# Antibody substitutions against an HPr family protein

An aspartate ends a run of three acidic residues in a loop of our target, an HPr family phosphocarrier protein from Robinsoniella. Beside this charged patch lie strands that offer aromatic and aliphatic side chains. The binder is an antibody Fv, with a heavy chain (HC) and a light chain (LC).

Target sequence: MNRGMKINLNEVSKAQEFVKLCSTYEDDVNVYSGRYILDGKSIIGIFSADLSQTVQAEILTPDKAVADDFYTKISKYGVK

Starting design: VH: EVQLQQSGAELVKPGASVKLSCKASGYTFTNYRMHWVKQRPGQGLEWIGLINLKTGRAYYNEKFKTRATLTVDKSSSTAYMQLSSLTSEDSAVYYCARQPLFVVANYLDVWGTGTTVTVSS VL: QIVLTQSPALMAASPGEKVTITCSVSSSVDGAFLHWYQQKSETSPKPWIYGDSNLASGVPIRFSGSGSGTSYSLTISSLEAEDAATYYCQQQEGFPLTFGGGTKLEIK

The two are predicted to dock like this:
Amino acid sequence: MNRGMKINLNEVSKAQEFVKLCSTYEDDVNVYSGRYILDGKSIIGIFSADLSQTVQAEILTPDKAVADDFYTKISKYGVK
Amino acid sequence: EVQLQQSGAELVKPGASVKLSCKASGYTFTNYRMHWVKQRPGQGLEWIGLINLKTGRAYYNEKFKTRATLTVDKSSSTAYMQLSSLTSEDSAVYYCARQPLFVVANYLDVWGTGTTVTVSS
Amino acid sequence: QIVLTQSPALMAASPGEKVTITCSVSSSVDGAFLHWYQQKSETSPKPWIYGDSNLASGVPIRFSGSGSGTSYSLTISSLEAEDAATYYCQQQEGFPLTFGGGTKLEIK
Repeated sequence: MNRGMKINLNEVSKAQEFVKLCSTYEDDVNVYSGRYILDGKSIIGIFSADLSQTVQAEILTPDKAVADDFYTKISKYGVK
Repeated sequence: EVQLQQSGAELVKPGASVKLSCKASGYTFTNYRMHWVKQRPGQGLEWIGLINLKTGRAYYNEKFKTRATLTVDKSSSTAYMQLSSLTSEDSAVYYCARQPLFVVANYLDVWGTGTTVTVSS
Repeated sequence: QIVLTQSPALMAASPGEKVTITCSVSSSVDGAFLHWYQQKSETSPKPWIYGDSNLASGVPIRFSGSGSGTSYSLTISSLEAEDAATYYCQQQEGFPLTFGGGTKLEIK
């Protein structure tokens, strides 16, 4: 089961920062929250989720270098 | 009324390419991804790929990656799929289907009318 | 990739009977990403059940979905003639998206 990295966006500032980061990539970012797949670039979409819960973030890219860069940058939201 | 109208049937020869269209109406086109799905006669459904209708970025099933190209013309609310190097195995009905990009259910909620492609000598 | 195996591939049942169609998944899928579609002859698939157990708009309440992990089912509590169709399960857990092979339901 490989749906990207588990992260916490449980503060408004983290969620806003995360959306801005996702927007710097050309590739789509999926955010898995419960039964929903949300657009990581949509502030409205992200704030509609239950952010008190862990979510998973996955970048949809065939480029390993882009994927590695993305996961490195979002690791600061990672679950311990 | 939300509709996805697909282009008409295609009869093509092996080795050729085909470009199928999927025209959307009745909703905000760029709030969705468009998926493409293949259905061979008497067989199940096979996912080809998706395209983000706002950005034009596409993601493909590895099986189709070298032969399929997904594109979008936002001004006409039309998504396209080009499939090259056709063989008899590509004879099928091809569907477009949309996926919402927000909290409301993310399944493929509206399907196009389908385009039949027949590859014959 | 995740393989979905539907059983039975073909069945016939009489009006009023309870019908159960199963979908076995090669690796665990969160039910939130397991969907069912109905397809009638010569038409496009329609969403039928999403997220394992939620009925799509317009789907009769005689339909239900259940399951978890690697085993899911679609049940019709009392079959009606209009239910004759092929039913497909689909997973959205991972890419590529995959569908079951379908269960064709006919009315006796």

All structures and binding outcomes here come from computation, not measurement. Numbering runs sequentially along each chain, and binder residues carry an HC or LC label.

At the start, the HC meets target E26, D27 and D28, the acidic run, along with N30, I37, L60 and T61. The LC lies against target M1, R3, Y32, R35, I37 and L60. Each round tests a substitution on the template, the best design so far, and only an improvement is carried forward.

## Round 1: LC S53D

The predicted effect of LC S53D on binding is strongly favorable, and the variant becomes the template. Neither serine nor aspartate at this CDR-L2 position holds a steady contact with the target, so contacts do not explain the gain. A longer-range effect of the added negative charge is one possibility.

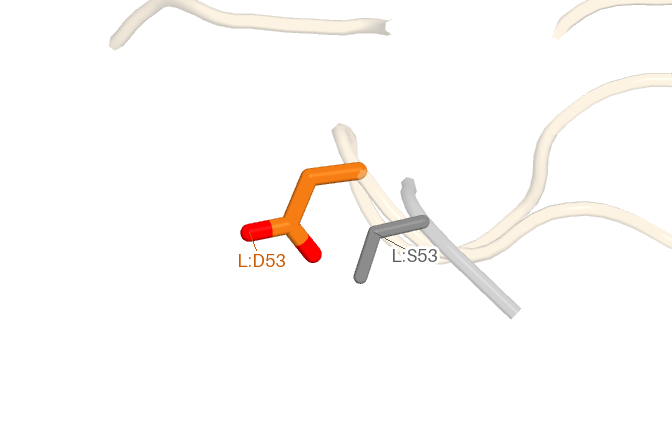
LC S53D, with no target residue near enough to draw; close-ups show the old side chain in gray, the new in orange and target residues in blue. Throughout, dashed lines are the polar contacts of just the one model drawn; the text goes by what most predictions agree on, which may be fewer bonds.

## Round 2: LC F95Y

Modelled binding after LC F95Y is much stronger, so tyrosine joins the template. In CDR-L3, phenylalanine rests against target E58 and L60. Tyrosine keeps both contacts and adds a hydrogen bond to target N30, while HC V103 gains contact with target S48. The hydroxyl probably supplies a polar partner without sacrificing the ring's packing.

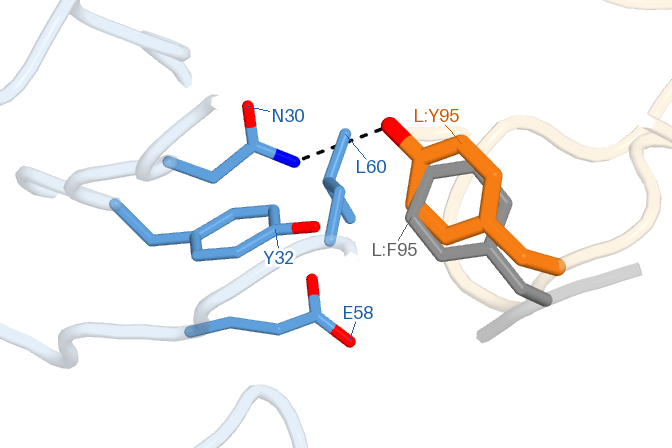
LC F95Y with target N30, Y32, E58 and L60.

## Round 3: LC A32S

With LC A32S, the antibody is predicted to bind about as tightly as the template, which keeps its alanine. Both residues lie against target R35 from CDR-L1. Serine is only a little larger, and its hydroxyl finds no new partner on the target.

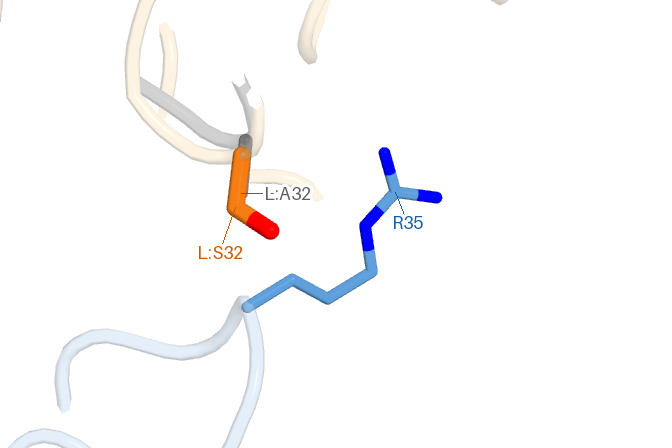
LC A32S beside target R35.

## Round 4: LC S27G

Computed affinity after LC S27G stands roughly level with the template's. This CDR-L1 serine has no lasting contact with the target, and neither does glycine. Removing the side chain apparently takes nothing useful from the interface.

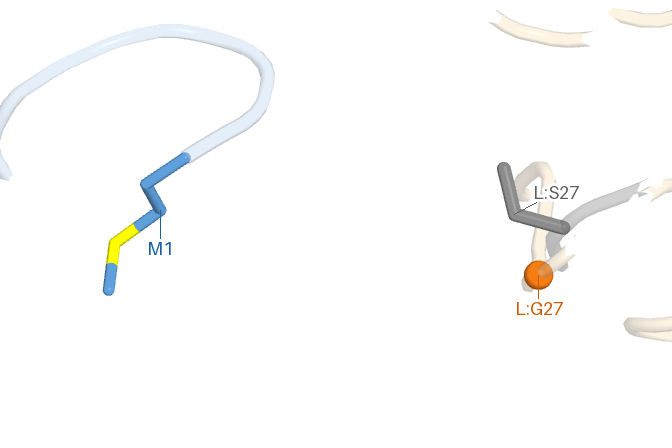
LC S27G near target M1.

## Round 5: HC R33K

According to the model, HC R33K likely diminishes binding. Lysine preserves both interactions of this CDR-H1 arginine: a salt bridge with target D28 and a hydrogen bond to target N30.

The differences lie elsewhere. HC N106 moves from target Y36 and the I37 backbone to R35, and LC E93 loses its packing against target R3. Arginine's broad guanidinium group may hold the interface in a way that lysine's single amino group cannot.

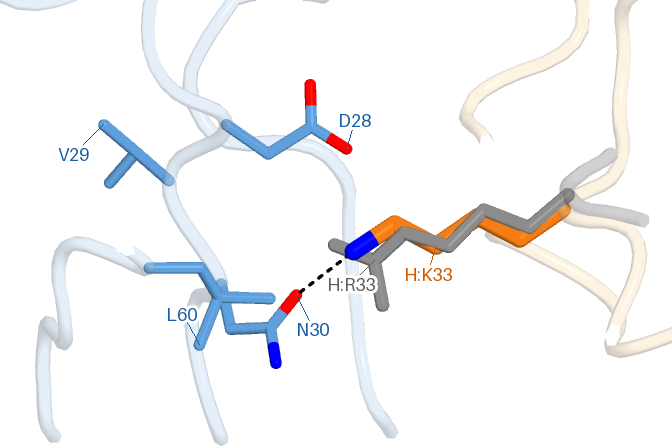
HC R33K with target D28, V29, N30 and L60.

## Round 6: HC L50H

The computed effect of HC L50H is essentially null, so leucine stays. In CDR-H2, leucine grazes target D28 and L60, and histidine only L60. HC T55 gains a hydrogen bond to target D28, while HC Y59 loses target P62. HC N106 shifts as in round 5, so that shift need not be costly in itself. Gains and losses may cancel here.

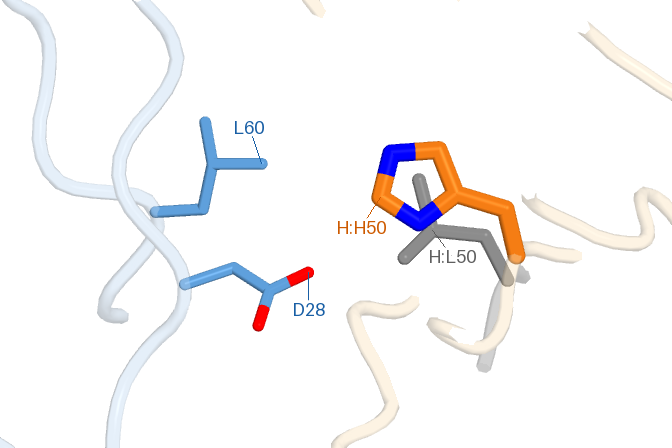
HC L50H with target D28 and L60.

## Round 7: LC A32P

Predicted binding after LC A32P is weaker. Proline sits against target R35 just as alanine does, so the contacts offer no explanation. Since serine is tolerated, the cost may come from proline's ring, which restricts the CDR-L1 backbone and removes its amide hydrogen.

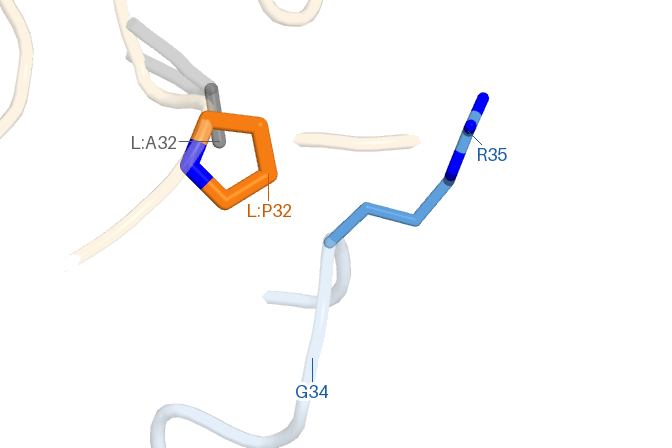
LC A32P with target G34 and R35.

## Round 8: LC Q92M

With LC Q92M, the antibody is expected to hold the target more loosely. Glutamine in CDR-L3 packs against target I37, whereas methionine only brushes I37 and Y32. A hydrophobic residue might seem the natural partner for isoleucine, but fit appears to matter more here.

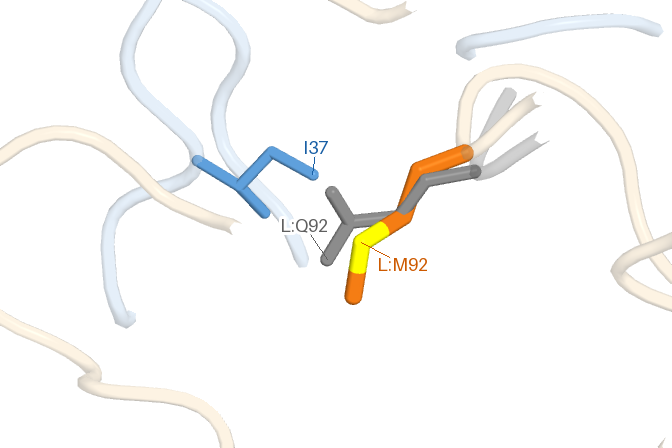
LC Q92M beside target I37.

## Round 9: LC F33V

Modelled affinity after LC F33V falls below the template's. From CDR-L1, phenylalanine spans target R3, Y32, R35 and I37. Valine retains only a glancing contact with R3. It is still hydrophobic, but seems too short to cover a surface suited to a broad, flat ring.

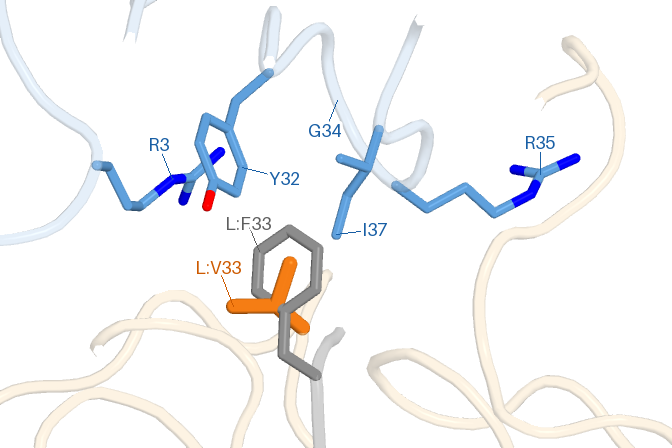
LC F33V with target R3, Y32, G34, R35 and I37.

## Round 10: HC N106L

The model suggests that HC N106L weakens binding. This CDR-H3 asparagine lies against target Y36 and I37 and hydrogen-bonds to the I37 backbone. Leucine, similar in size, cannot form that bond and merely skims target R35, Y36 and I37. HC V103 also loses target Y36 and S48, suggesting that the amide helps position the loop.

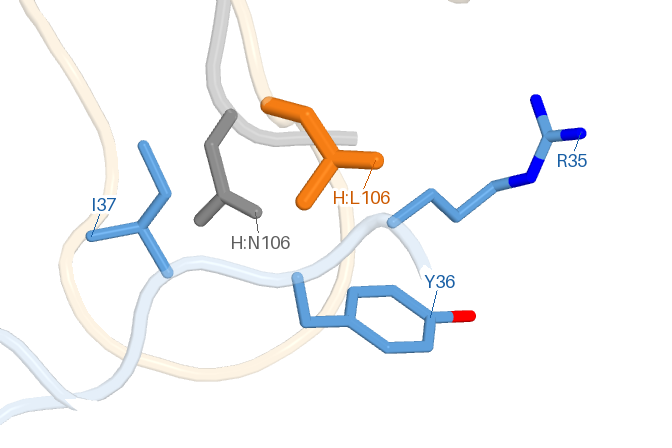
HC N106L with target R35, Y36 and I37.

## Round 11: LC F33H

The predicted effect of LC F33H is strongly unfavorable. Histidine keeps phenylalanine's contact with target Y32 and forms a hydrogen bond to target R3, but gives up target R35 and I37. Together with valine, it suggests that this position needs both size and nonpolar surface, which a new hydrogen bond does not replace.

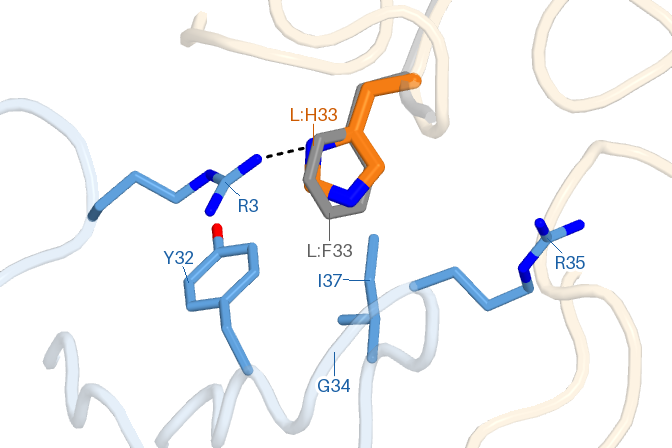
LC F33H with target R3, Y32, G34, R35 and I37.

## Round 12: HC R33E

Computed binding after HC R33E is far weaker. The model cannot place this variant on the target reliably, so its contacts are unknown. Arginine pairs with target D28 and N30, and glutamate would bring a negative charge to the acidic loop. Repulsion plausibly explains why it fares worse than lysine.

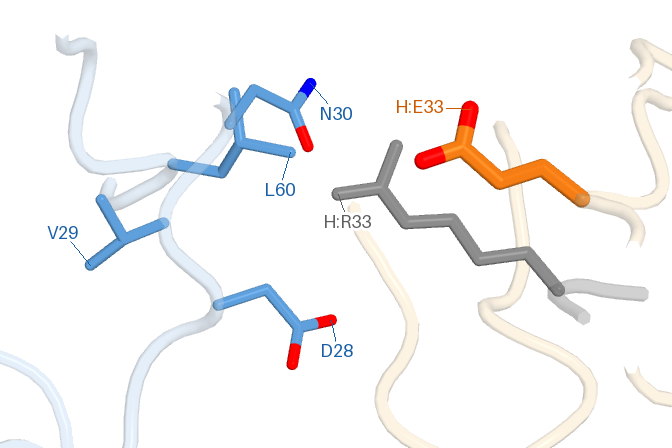
HC R33E with target D28, V29, N30 and L60.

## Round 13: HC V103T

With HC V103T, the model predicts a looser hold on the target. Valine in CDR-H3 nestles against target Y36 and S48, while threonine only grazes target R35, Y36 and I37. The shapes are alike, so exchanging a methyl for a hydroxyl probably unsettles a nonpolar contact.

The loop makes new contacts, with HC L101, HC F102 and HC V104 meeting target I37, G45 and R35 respectively, but these apparently do not compensate. LC E93 also loses its packing against target R3.

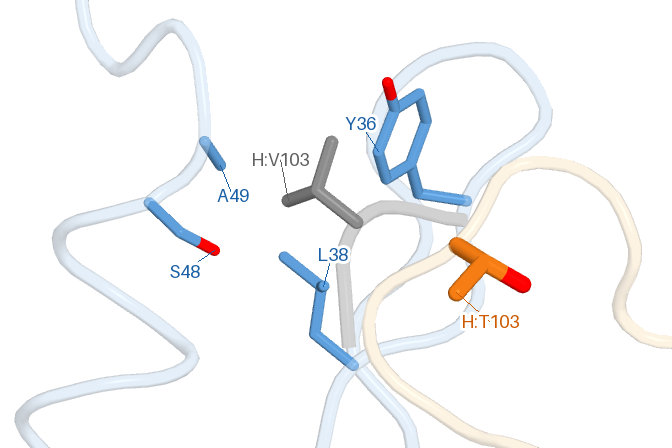
HC V103T with target Y36, L38, S48 and A49.

## Round 14: HC Y59N

Predicted affinity after HC Y59N stands far below the template's. This CDR-H2 tyrosine lies across target L60, T61 and P62. Asparagine reaches only L60, although it adds a hydrogen bond to that residue's backbone, and LC E93 loses its salt bridge with target R3. The small amide seems a poor replacement for the ring's broad surface.

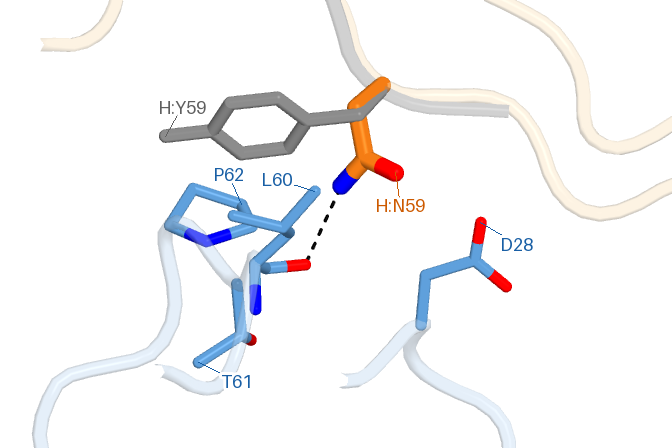
HC Y59N with target D28, L60, T61 and P62.

## Round 15: LC S27L

By the model's account, LC S27L likely leaves binding unchanged, and serine stays. Leucine, like serine and glycine, makes no persistent contact with the target. With both smaller and larger residues tolerated, this position appears to lie outside the working interface.

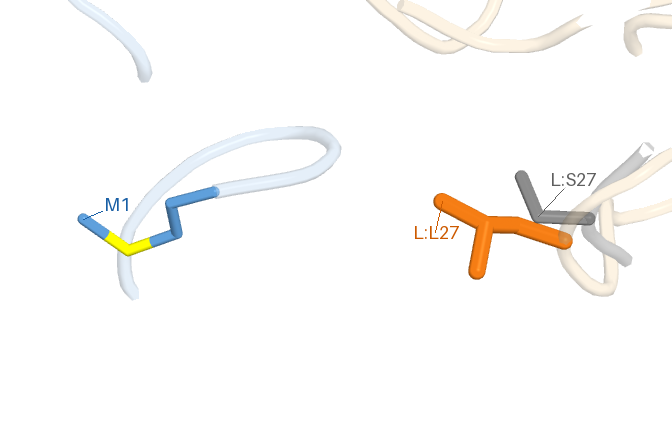
LC S27L near target M1.

## Round 16: HC Y59I

The modelled effect of HC Y59I is strongly unfavorable. Isoleucine keeps tyrosine's contact with target L60 but loses T61 and P62, and LC Y95 loses target E58. Polar asparagine and nonpolar isoleucine both fall well short, which points to the reach and flat shape of tyrosine as the useful properties.

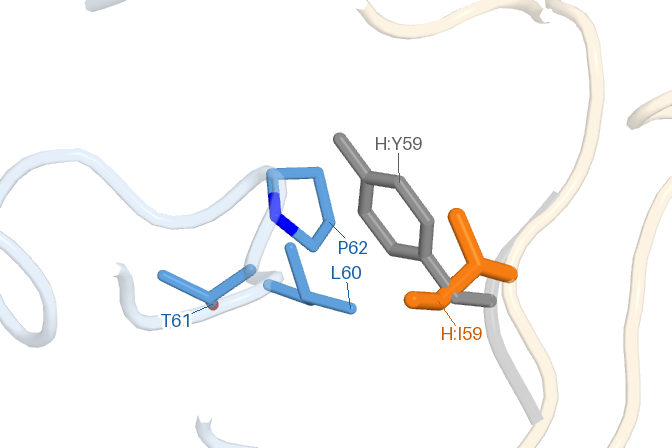
HC Y59I with target L60, T61 and P62.

## Round 17: LC Y95A

Binding after LC Y95A is expected to be much weaker, and the model finds no dependable arrangement of the complex. Alanine lacks the ring that meets target E58 and L60 and the hydroxyl that accompanies the bond to target N30. With round 2, this suggests that the ring provides a foundation on which the hydroxyl builds.

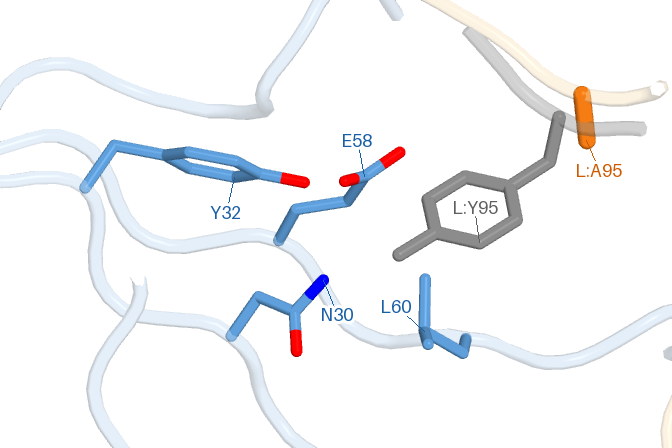
LC Y95A with target N30, Y32, E58 and L60.

## Round 18: HC Q99D

With HC Q99D, the antibody is predicted to bind far more loosely. Glutamine in CDR-H3 makes only light contact with target I37, and aspartate has no steady contact. However, HC V103 loses target Y36 and S48, and HC N106 loses its packing on target Y36. The shorter, charged residue may disturb the loop that presents these side chains.

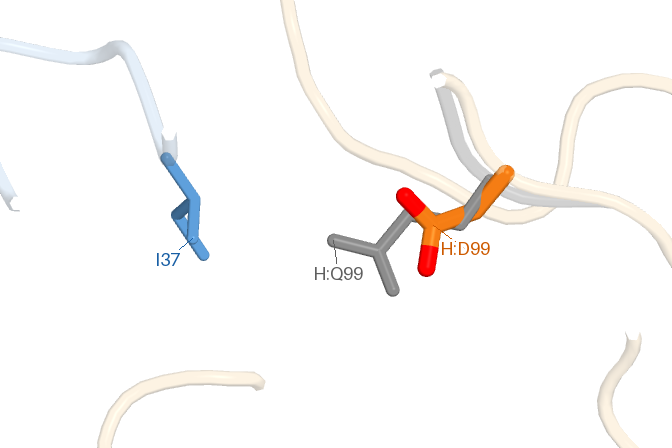
HC Q99D beside target I37.

## The final design

The best design is the template from round 2, carrying LC S53D/F95Y. Its predicted binding is much stronger than the starting design's, and its interface is modelled with confidence.

Final sequence: VH: EVQLQQSGAELVKPGASVKLSCKASGYTFTNYRMHWVKQRPGQGLEWIGLINLKTGRAYYNEKFKTRATLTVDKSSSTAYMQLSSLTSEDSAVYYCARQPLFVVANYLDVWGTGTTVTVSS VL: QIVLTQSPALMAASPGEKVTITCSVSSSVDGAFLHWYQQKSETSPKPWIYGDDNLASGVPIRFSGSGSGTSYSLTISSLEAEDAATYYCQQQEGYPLTFGGGTKLEIK

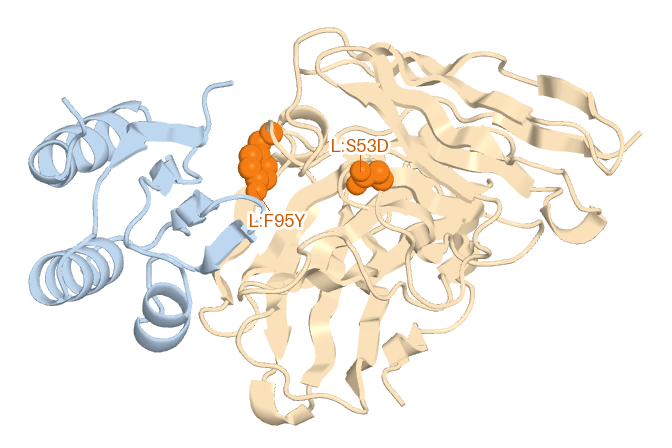
The whole final complex, with the target in pale blue, the binder in pale orange and side chains that differ from the start as orange spheres.

## What this target wants from a binder

At the acidic loop, the predictions favor positive charge, specifically arginine at HC 33 for target D28 and N30. HC R57 forms salt bridges with target E26 and D27, and HC N52 hydrogen-bonds to D28, though neither binder position is varied here.

They also favor large aromatic side chains: phenylalanine at LC 33 across target R3, Y32, R35 and I37, tyrosine at HC 59 along target L60 to P62, and tyrosine at LC 95 for target N30, E58 and L60.

Around target Y36 and I37, the preferred residues are nonpolar valine at HC 103 and amides at HC 106, HC 99 and LC 92. Aspartate at LC 53 is favored without any steady contact. LC 27 tolerates varied sizes, LC 32 accepts alanine or serine, and HC 50 accepts leucine or histidine.

The predictions argue against shrinking the aromatics, placing acids at HC 33 or HC 99, putting proline at LC 32, and swapping polar for nonpolar character, or the reverse, at HC 103, HC 106 or LC 92.